User: The target is a LysR-family transcriptional regulator from Burkholderiaceae: MMRFRAAMPRVSLSLEEVTVPDALARLRNGALDIAAIHHIPALERDFAQSPLCSTPFVVAMREGHPLAGARRLAELLDAEWIVTVGADQFPHSVMMSMFNAHGLPLPQRLLRAPSSFAVTLGLVARSDVIGCFTKPLAAMVAPLGIRAAHLDDMLPSYDLSILSRRDLLPTPAVAQFVACLRQAADETLT

The starting nanobody, numbered sequentially along its chain, is: QVQLVESGGGLVQAGGSLRLSCTASGYTDNILFIAWYRQAPGKERELVAAIYFNGTTYYADSVKGRFTISRDNTKNTVSLQMDSLKPEDTAVYYCNAVRVSSAAFILLFFWGQGTQVTVSS

Folding the sequences together gives this model.
């Protein structure tokens, strides 16, 4: 943010948090110039999607969890899992992809929570419920008594991308802002 | 959008006390924690204390028992009470807020400009 304003002091900048469907609608009608959003594999052709950064997912559980010694995802099948349910169902599709990639069924004990990180964090910290978190998030919540499992199985990554309209060339202001975002992601997330 | 303004730094003799304050604008939703970091010249920035959304607190070993972090939600203020100060506590102290985005997978970091604390022997 501050680097961009120093470089382009007369450019107006508006930052908003929106859902995926709302972001796409606003990109189509020109209300947004760009959006930073998880990678969408089957994105409509009127959008361009370029990678920004990637961070691994981990399996998170409370300190002292009975399954803390698990090394394989299959050992966690009988645990109770939590997934946050949203309009795009992205967290559910990550969990489906994770188990399918290892030839496993979905866990049968699945708790579906509304889009509230406080509820999810509270349940993982205070019970035997297991969640799927990004690695940076898991590190940041360690003082709440949450730990990442040490699995040998490969887990998927959260892939953050920049979306824009394919038929439009970026303005100099948009191009500079994207450059600032990439620099900030390299310094913070990688 | 969270903006952080620190106050309360200054010069104090060893054994003395200071109270740092951090006031957040837009601080209402999806803040994971608010923390104090410090950075002495030539050293890396280190975490000193944090207070999580649920009231859980964290303290670095070097400050346990001497520093107390607290929150006043009615004033959107997080305070660091620093007692029994030592010369090695001399540093620039930064307020930090970490927000979890509505997607619940992206961490957004917000930093204050910092306030100097100097502890003379």
């Amino acid at each position: 943010m501050m680097r961009f304003r120093a470089a382009m002091p007369r450019v107006s900048l508006s930052l908003e948090e929106v859902t995926v469907p709302d972001a796409l609608a606003r990109l189509r009608n020109g209300a947004l110039d760009i959006a930073a959003i998880h990678h969408i594999p089957a994105l409509e052709r009127d959008f361009a999607q370029s990678p920004l950064c990637s961070t691994p997912f981990v399996v998170a559980m409370r300190e002292g969890h009975p399954l803390a010694g698990a090394r394989r995802l299959a050992e966690l099948l009988d645990a109770e899992w939590i997934v946050t349910v949203g309009a795009d169902q992205f967290p559910h599709s990550v969990m489906m992809s994770m188990f399918n990639a290892h030839g496993l069924p979905l866990p049968q004990r699945l708790l579906r929570a509304p889009s509230s990180f406080a509820v999810t964090l509270g349940l993982v910290a205070r019970s035997d419920v297991i969640g799927c978190f990004t690695k940076p998030l898991a590190a940041m919540v360690a003082p709440l008594g949450i730990r990442a499992a040490h699995l040998d199985d490969m887990l998927p990554s959260y892939d953050l991308s920049i979306l824009s309209r394919r038929d439009l060339l970026p303005t100099p202001a948009v191009a500079q802002f994207v450059a600032c975002l990439r620099q900030a992601a390299d310094e913070t997330l990688t | 959008q969270v903006q952080l303004v620190e106050s309360g730094g200054g010069l104090v003799q060893a054994g003395g006390s200071l109270r740092l304050s951090c006031t957040a604008s837009g601080y209402t939703d999806n803040i994971l924690f608010i923390a104090w970091y410090r950075q002495a010249p030539g050293k890396e920035r280190e975490l000193v204390a944090a207070i999580y959304f649920n009231g859980t607190t964290y303290y670095a070993d070097s400050v346990k028992g001497r520093f107390t972090i607290s929150r006043d939600n009615t004033k959107n203020t997080v305070s660091l009470q620093m007692d029994s100060l030592k010369p090695e506590d001399t540093a620039v102290y930064y307020c930090n807020a970490v927000r979890v985005s509505s997607a619940a997978f992206i961490l957004l970091f917000f930093w204050g400009q910092g306030t100097q604390v100097t502890v003379s022997s």

Where does it sit?

Advisor: On a largely hydrophobic target surface that includes helical residues F117, A118, L121, P136, L137, M140, V141, P143 and L144, and strand residues T134 and Y158. All structures and binding outcomes here are computed, not measured. Each design mutates the template, meaning the best nanobody so far.

User: Is the F105→G, L107→P design predicted to bind more strongly?

Advisor: Yes, it appears to, and it becomes the template. In CDR3, glycine gives up phenylalanine's packing against the target's F57, F90, P91 and Y158, while proline keeps contact with M140. Binder V100 gains target L137, and binder S102 hydrogen-bonds to the backbone of target S115. Flexible glycine and rigid proline may together reseat the loop.

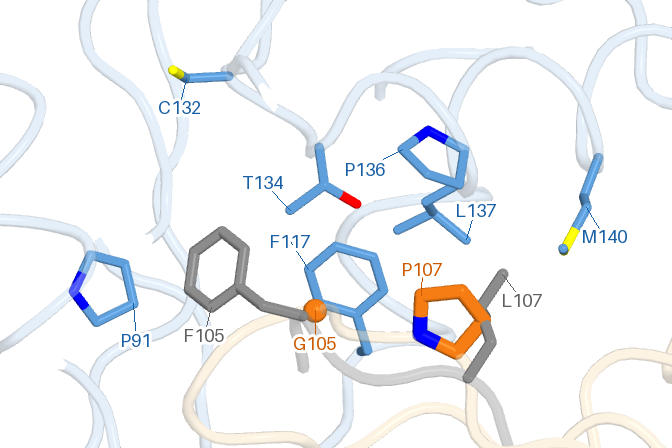
F105→G and L107→P near target T134, L137 and M140, with old side chains gray, new ones orange and target residues blue. Each close-up shows one of several predicted models, with close polar atoms joined by dashes; a bond that most other predictions lack is treated as absent in the text.

User: Tell me what L32→F does to affinity.

Advisor: It lowers predicted affinity sharply. This CDR1 leucine rests against the target's V141, and with phenylalanine no reliable binding arrangement emerges. The ring is probably too bulky.

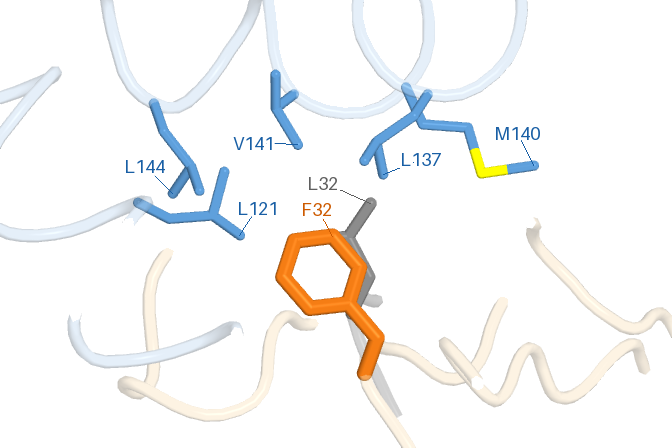
L32→F near target L121, L137 and V141.

User: F109→P: good idea or bad idea for binding?

Advisor: Good idea; predicted affinity rises, and the proline is carried forward. The CDR3 phenylalanine lies against target M140 and T188, whereas proline makes no lasting contact. Lost contacts don't explain a gain, though proline may stiffen the loop usefully.

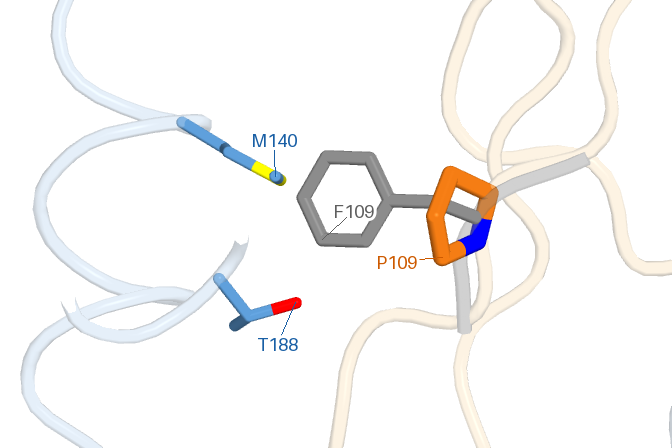
F109→P near target M140 and T188.

User: Is Y52→I with V98→L and F110→D predicted to bind more strongly?

Advisor: No, it appears far weaker. Y52, in CDR2, hydrogen-bonds to the backbone of target M140 and leans on P143 and L144. Isoleucine has no hydroxyl and keeps only L144. In CDR3, L98 presses closer to target M140, and position 110 stays out of contact. The nanobody shifts, plausibly for want of the tyrosine anchor.

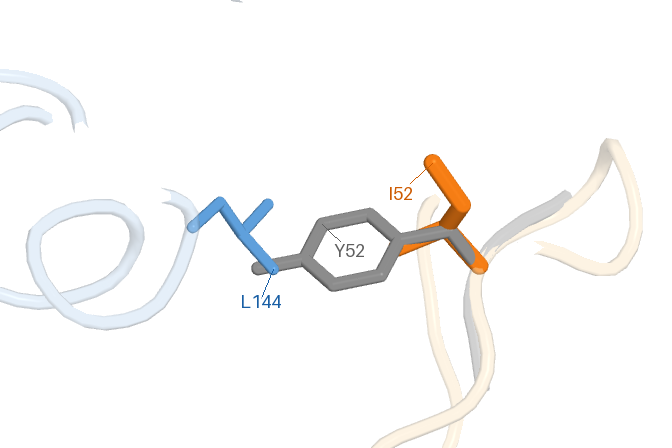
Y52→I near target L144, with the old binder overlaid on the new pose.

User: What do Y52→M, S102→A and F110→Y do to affinity?

Advisor: They lower it greatly in the prediction. The nanobody shifts again, with methionine meeting target L121 instead of M140, P143 and L144. Alanine loses the hydrogen bond to target S115, and Y110 has no steady partner. Tyrosine 52 is again a suspect.

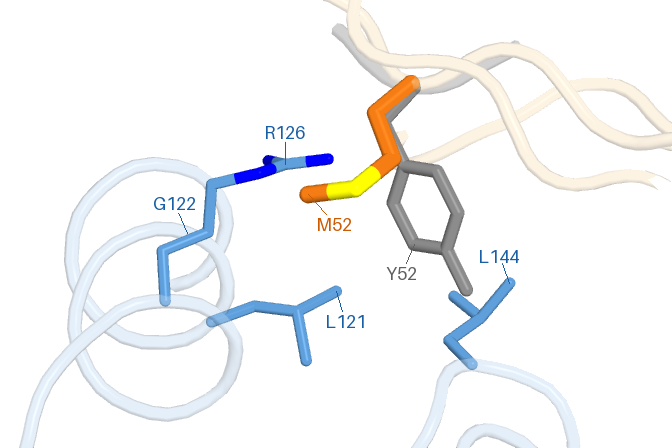
Y52→M near target L121 and L144, with the old binder overlaid on the new pose.

User: F33→W, S101→D and S102→E: good or bad?

Advisor: Bad; modelled binding drops steeply. Tryptophan keeps CDR1's contact with target M140. However, D101 brings negative charge close to the target's E17, and E102 loses the bond to S115. Charge repulsion may contribute.

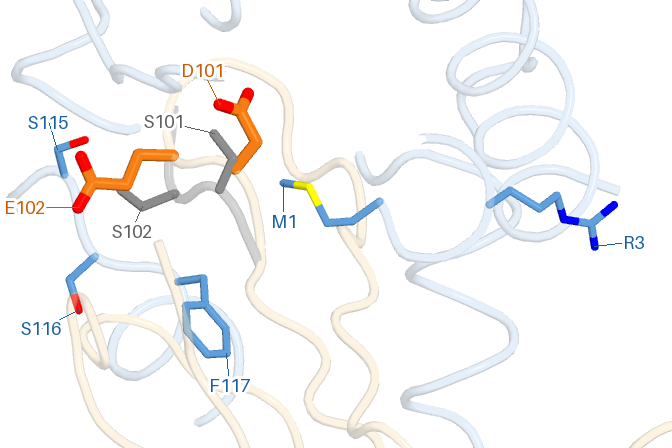
S101→D and S102→E near target R3, S115 and F117.

User: Is F33→L alone predicted to bind more strongly?

Advisor: No, it appears comparable, so the template stays. Leucine only grazes target M140, while binder N30 picks up target F117. The full aromatic contact seems dispensable here.

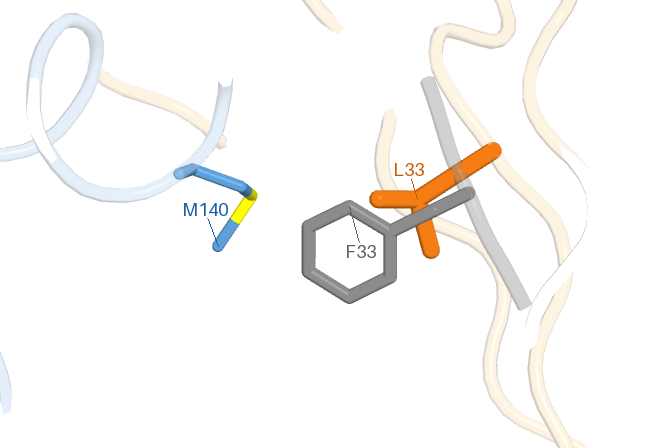
F33→L beside target M140.

User: Tell me what L32→R, Y52→H and R99→Q do.

Advisor: They cut predicted affinity heavily, leaving no dependable pose. Arginine puts a charge where leucine meets the target's hydrophobic V141, and histidine is probably too short for tyrosine's hydrogen bond. R99, in CDR3, has no steady contact to lose in this template.

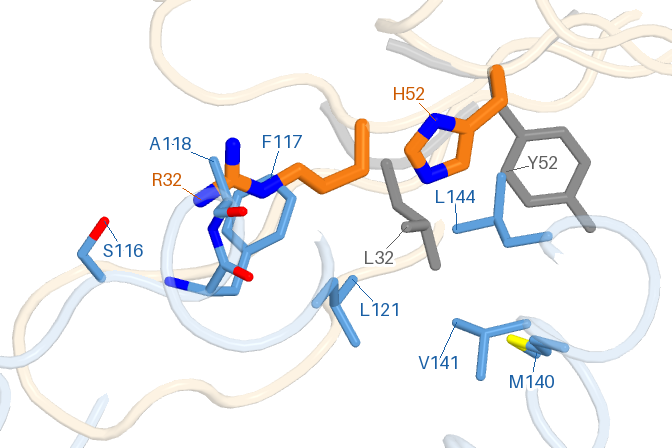
L32→R and Y52→H near target M140, V141 and L144, overlaid on the template's pose.

User: F33→I with F110→D: good idea or bad?

Advisor: Bad; predicted binding drops. Isoleucine still meets target M140 and position 110 remains out of contact, but binder L32 loses target V141. Either mutation might disturb the neighbouring loops.

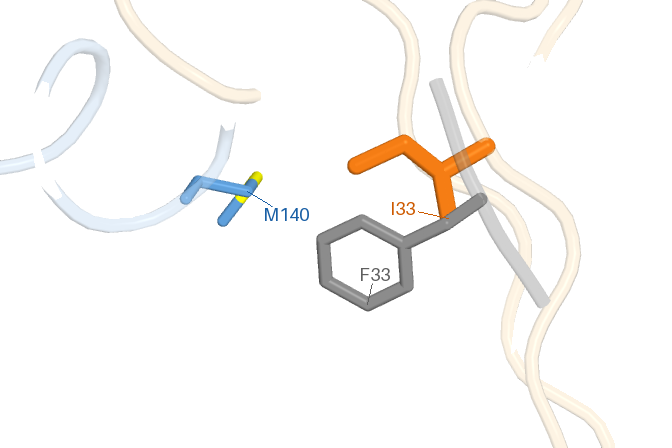
F33→I beside target M140.

User: Is F53→Y with S102→A predicted to bind more strongly?

Advisor: No, it appears about equal, and neither is adopted here. The CDR2 ring keeps target A118 and trades L121 for F117. Alanine gives up the hydrogen bond to target S115, suggesting that bond isn't essential.

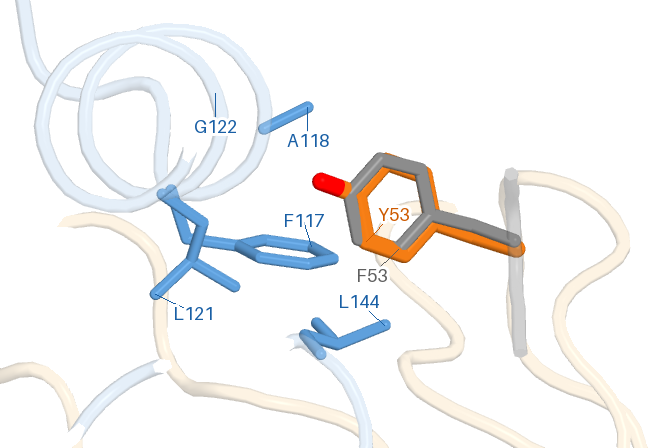
F53→Y near target F117, A118 and L121.

User: What do V100→L and P107→V do to affinity?

Advisor: They lower the computed affinity. Leucine keeps valine's target partners, F117 and L137. But V107 loses target P136, which proline contacts in this template, and binder G105 loses a backbone hydrogen bond to target T134. Proline may hold that stretch in shape.

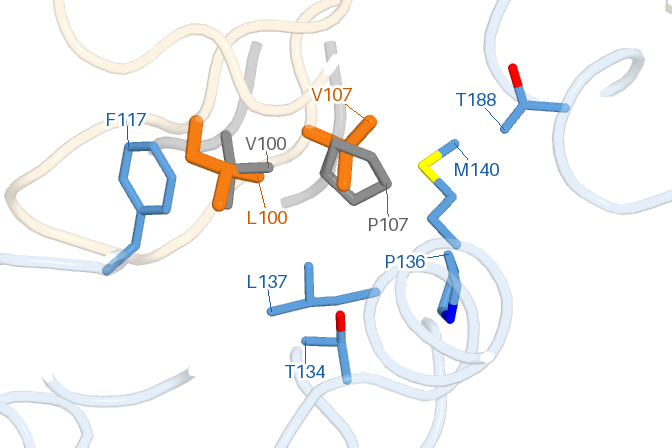
V100→L and P107→V near target F117, P136 and L137.

User: L32→P, F53→Y and L108→F: good or bad?

Advisor: Bad; predicted binding falls a long way, with no convincing pose. Y53 is tolerated in an earlier design, and L108 in CDR3 has no steady contact. Suspicion falls on proline, which removes the leucine facing target V141 and could distort CDR1.

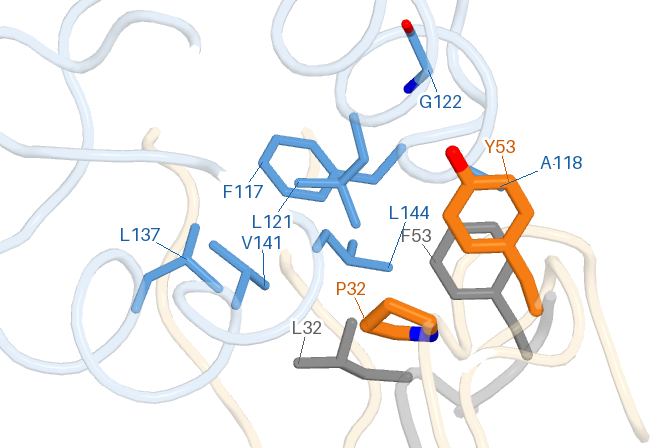
L32→P and F53→Y near target A118, L121 and V141.

User: Is D29→F with Y58→K and P107→L predicted to bind more strongly?

Advisor: No, it appears weaker. Position 29, in CDR1, stays off the target, and leucine keeps proline's partners, P136, L137 and M140. In CDR2, lysine only brushes target P143, where tyrosine lies snugly. The cost could be that contact or lost loop rigidity.

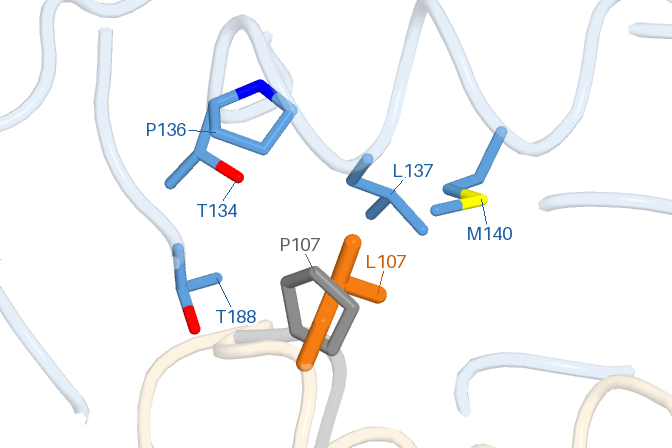
P107→L near target P136, L137 and M140.

User: Tell me what N30→Y, L32→F and Y52→M do.

Advisor: They lower expected affinity severely, and no credible pose remains. N30 has no steady contact in the template, but the other mutations disturb the residues facing target V141 and M140. L32→F alone already does comparable damage.

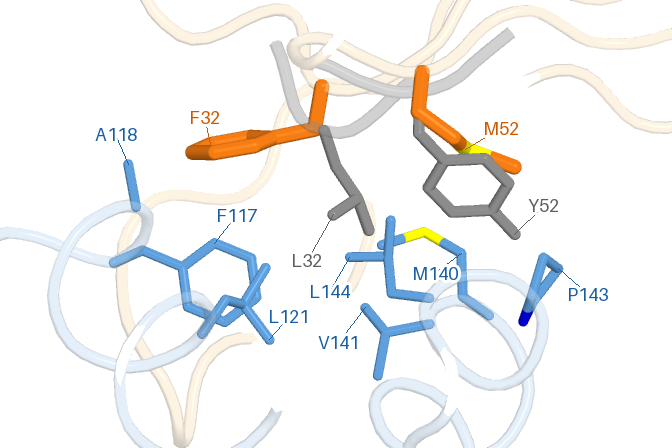
L32→F and Y52→M near target M140, V141 and L144.

User: F53→Y, Y58→V and A103→G: good or bad?

Advisor: Good; predicted affinity rises, and this becomes the template. Y53 keeps target A118 but leaves L121, and the smaller V58 still reaches P143. G103, like alanine, only skims target P91, while neighbouring binder A104 gains target F90. Glycine may let CDR3 settle closer, though no mutation is isolated.

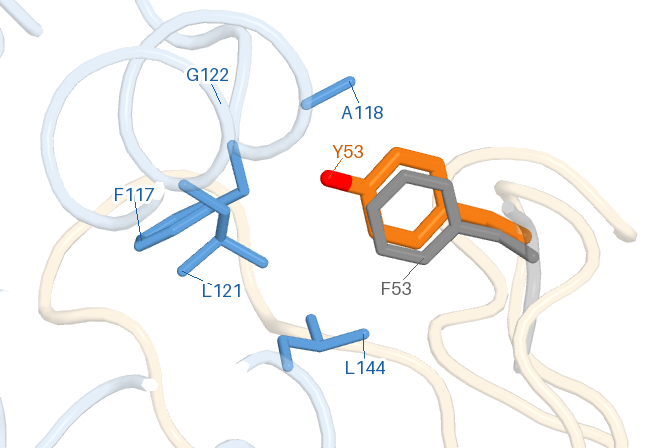
F53→Y near target F117, A118 and L121.

User: Is L32→F with Y52→E and V98→L predicted to bind more strongly?

Advisor: No, it appears much weaker, without a trustworthy pose. Besides the bulky ring at 32, glutamate places a charge where tyrosine covers the target's nonpolar P143 and L144. Any effect of enlarging V98, at the edge of target M140, is hidden.

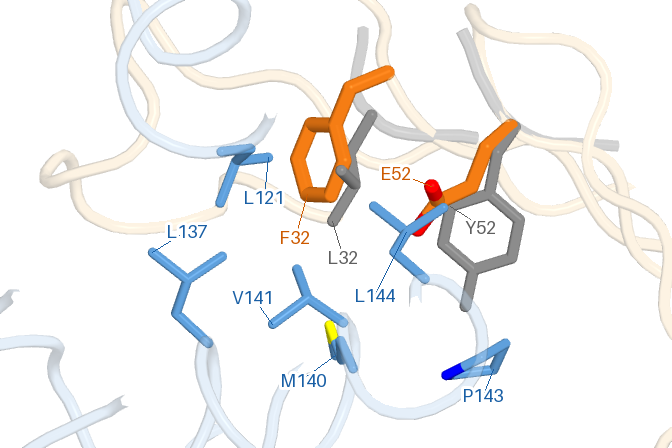
L32→F and Y52→E near target V141, P143 and L144, overlaid on the template's pose.

User: What do V100→F and P107→I do to affinity?

Advisor: They lower it in the prediction. Phenylalanine keeps target F117 and reaches A118 and L121, but leaves L137. Isoleucine loses target P136, and binder I106 loses target T134. As with V107, the loop seems to fit less well around T134.

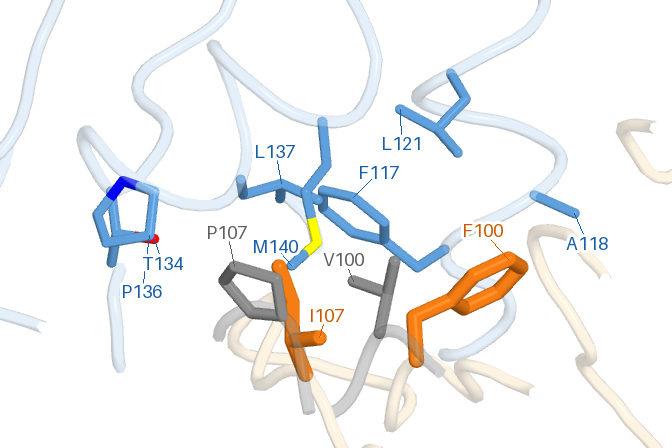
V100→F and P107→I near target F117, L121 and P136.

User: F33→L with Y53→R: good idea or bad?

Advisor: Bad; predicted binding drops sharply, and no pose stands out as reliable. F33→L alone is neutral in an earlier template, so arginine is the likelier cause, replacing a ring against target A118 with a charge on a hydrophobic patch.

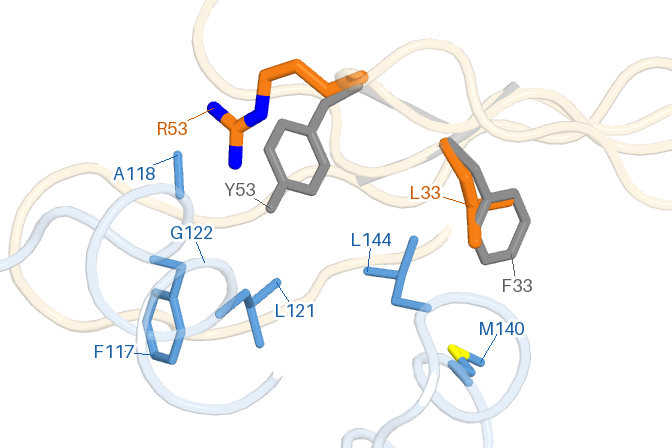
F33→L and Y53→R near target A118, L121 and M140, overlaid on the template's pose.

User: Which design is best overall?

Advisor: The one carrying F53→Y, Y58→V, A103→G, F105→G, L107→P and F109→P: QVQLVESGGGLVQAGGSLRLSCTASGYTDNILFIAWYRQAPGKERELVAAIYYNGTTVYADSVKGRFTISRDNTKNTVSLQMDSLKPEDTAVYYCNAVRVSSGAGIPLPFWGQGTQVTVSS

It is predicted to bind far better than the starting nanobody, with moderate confidence in its interface.

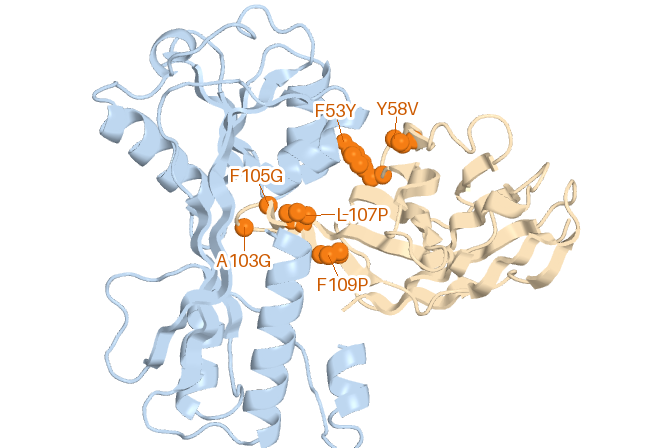
The final complex, with the target pale blue, the binder pale orange and side chains that differ from the start as orange spheres.

User: What does this target want from a binder?

Advisor: The predictions favor a close hydrophobic fit around target M140 to L144. Binder L32 supplies a medium aliphatic side chain against V141, and Y52 supplies a ring against P143 and L144 plus a hydrogen bond to M140's backbone. Every design replacing either fares far worse, although only L32→F is tested alone. Binder position 53 suits an aromatic against target A118, 33 accepts phenylalanine or leucine by M140, and 58 accepts valine against P143.

In CDR3, the predictions favor shape over bulk: V100 against target F117 and L137, glycines at 103 and 105, and prolines at 107 and 109. In that arrangement, G105's backbone bonds to target T134, A104 and I106 meet Y158, and P107 covers P136, L137 and M140. Binder R99 also forms a salt bridge with target E17.

They argue against a bulky ring at binder position 32, replacing Y52 or P107, putting charges on the hydrophobic patch, and placing acidic residues near the target's E17.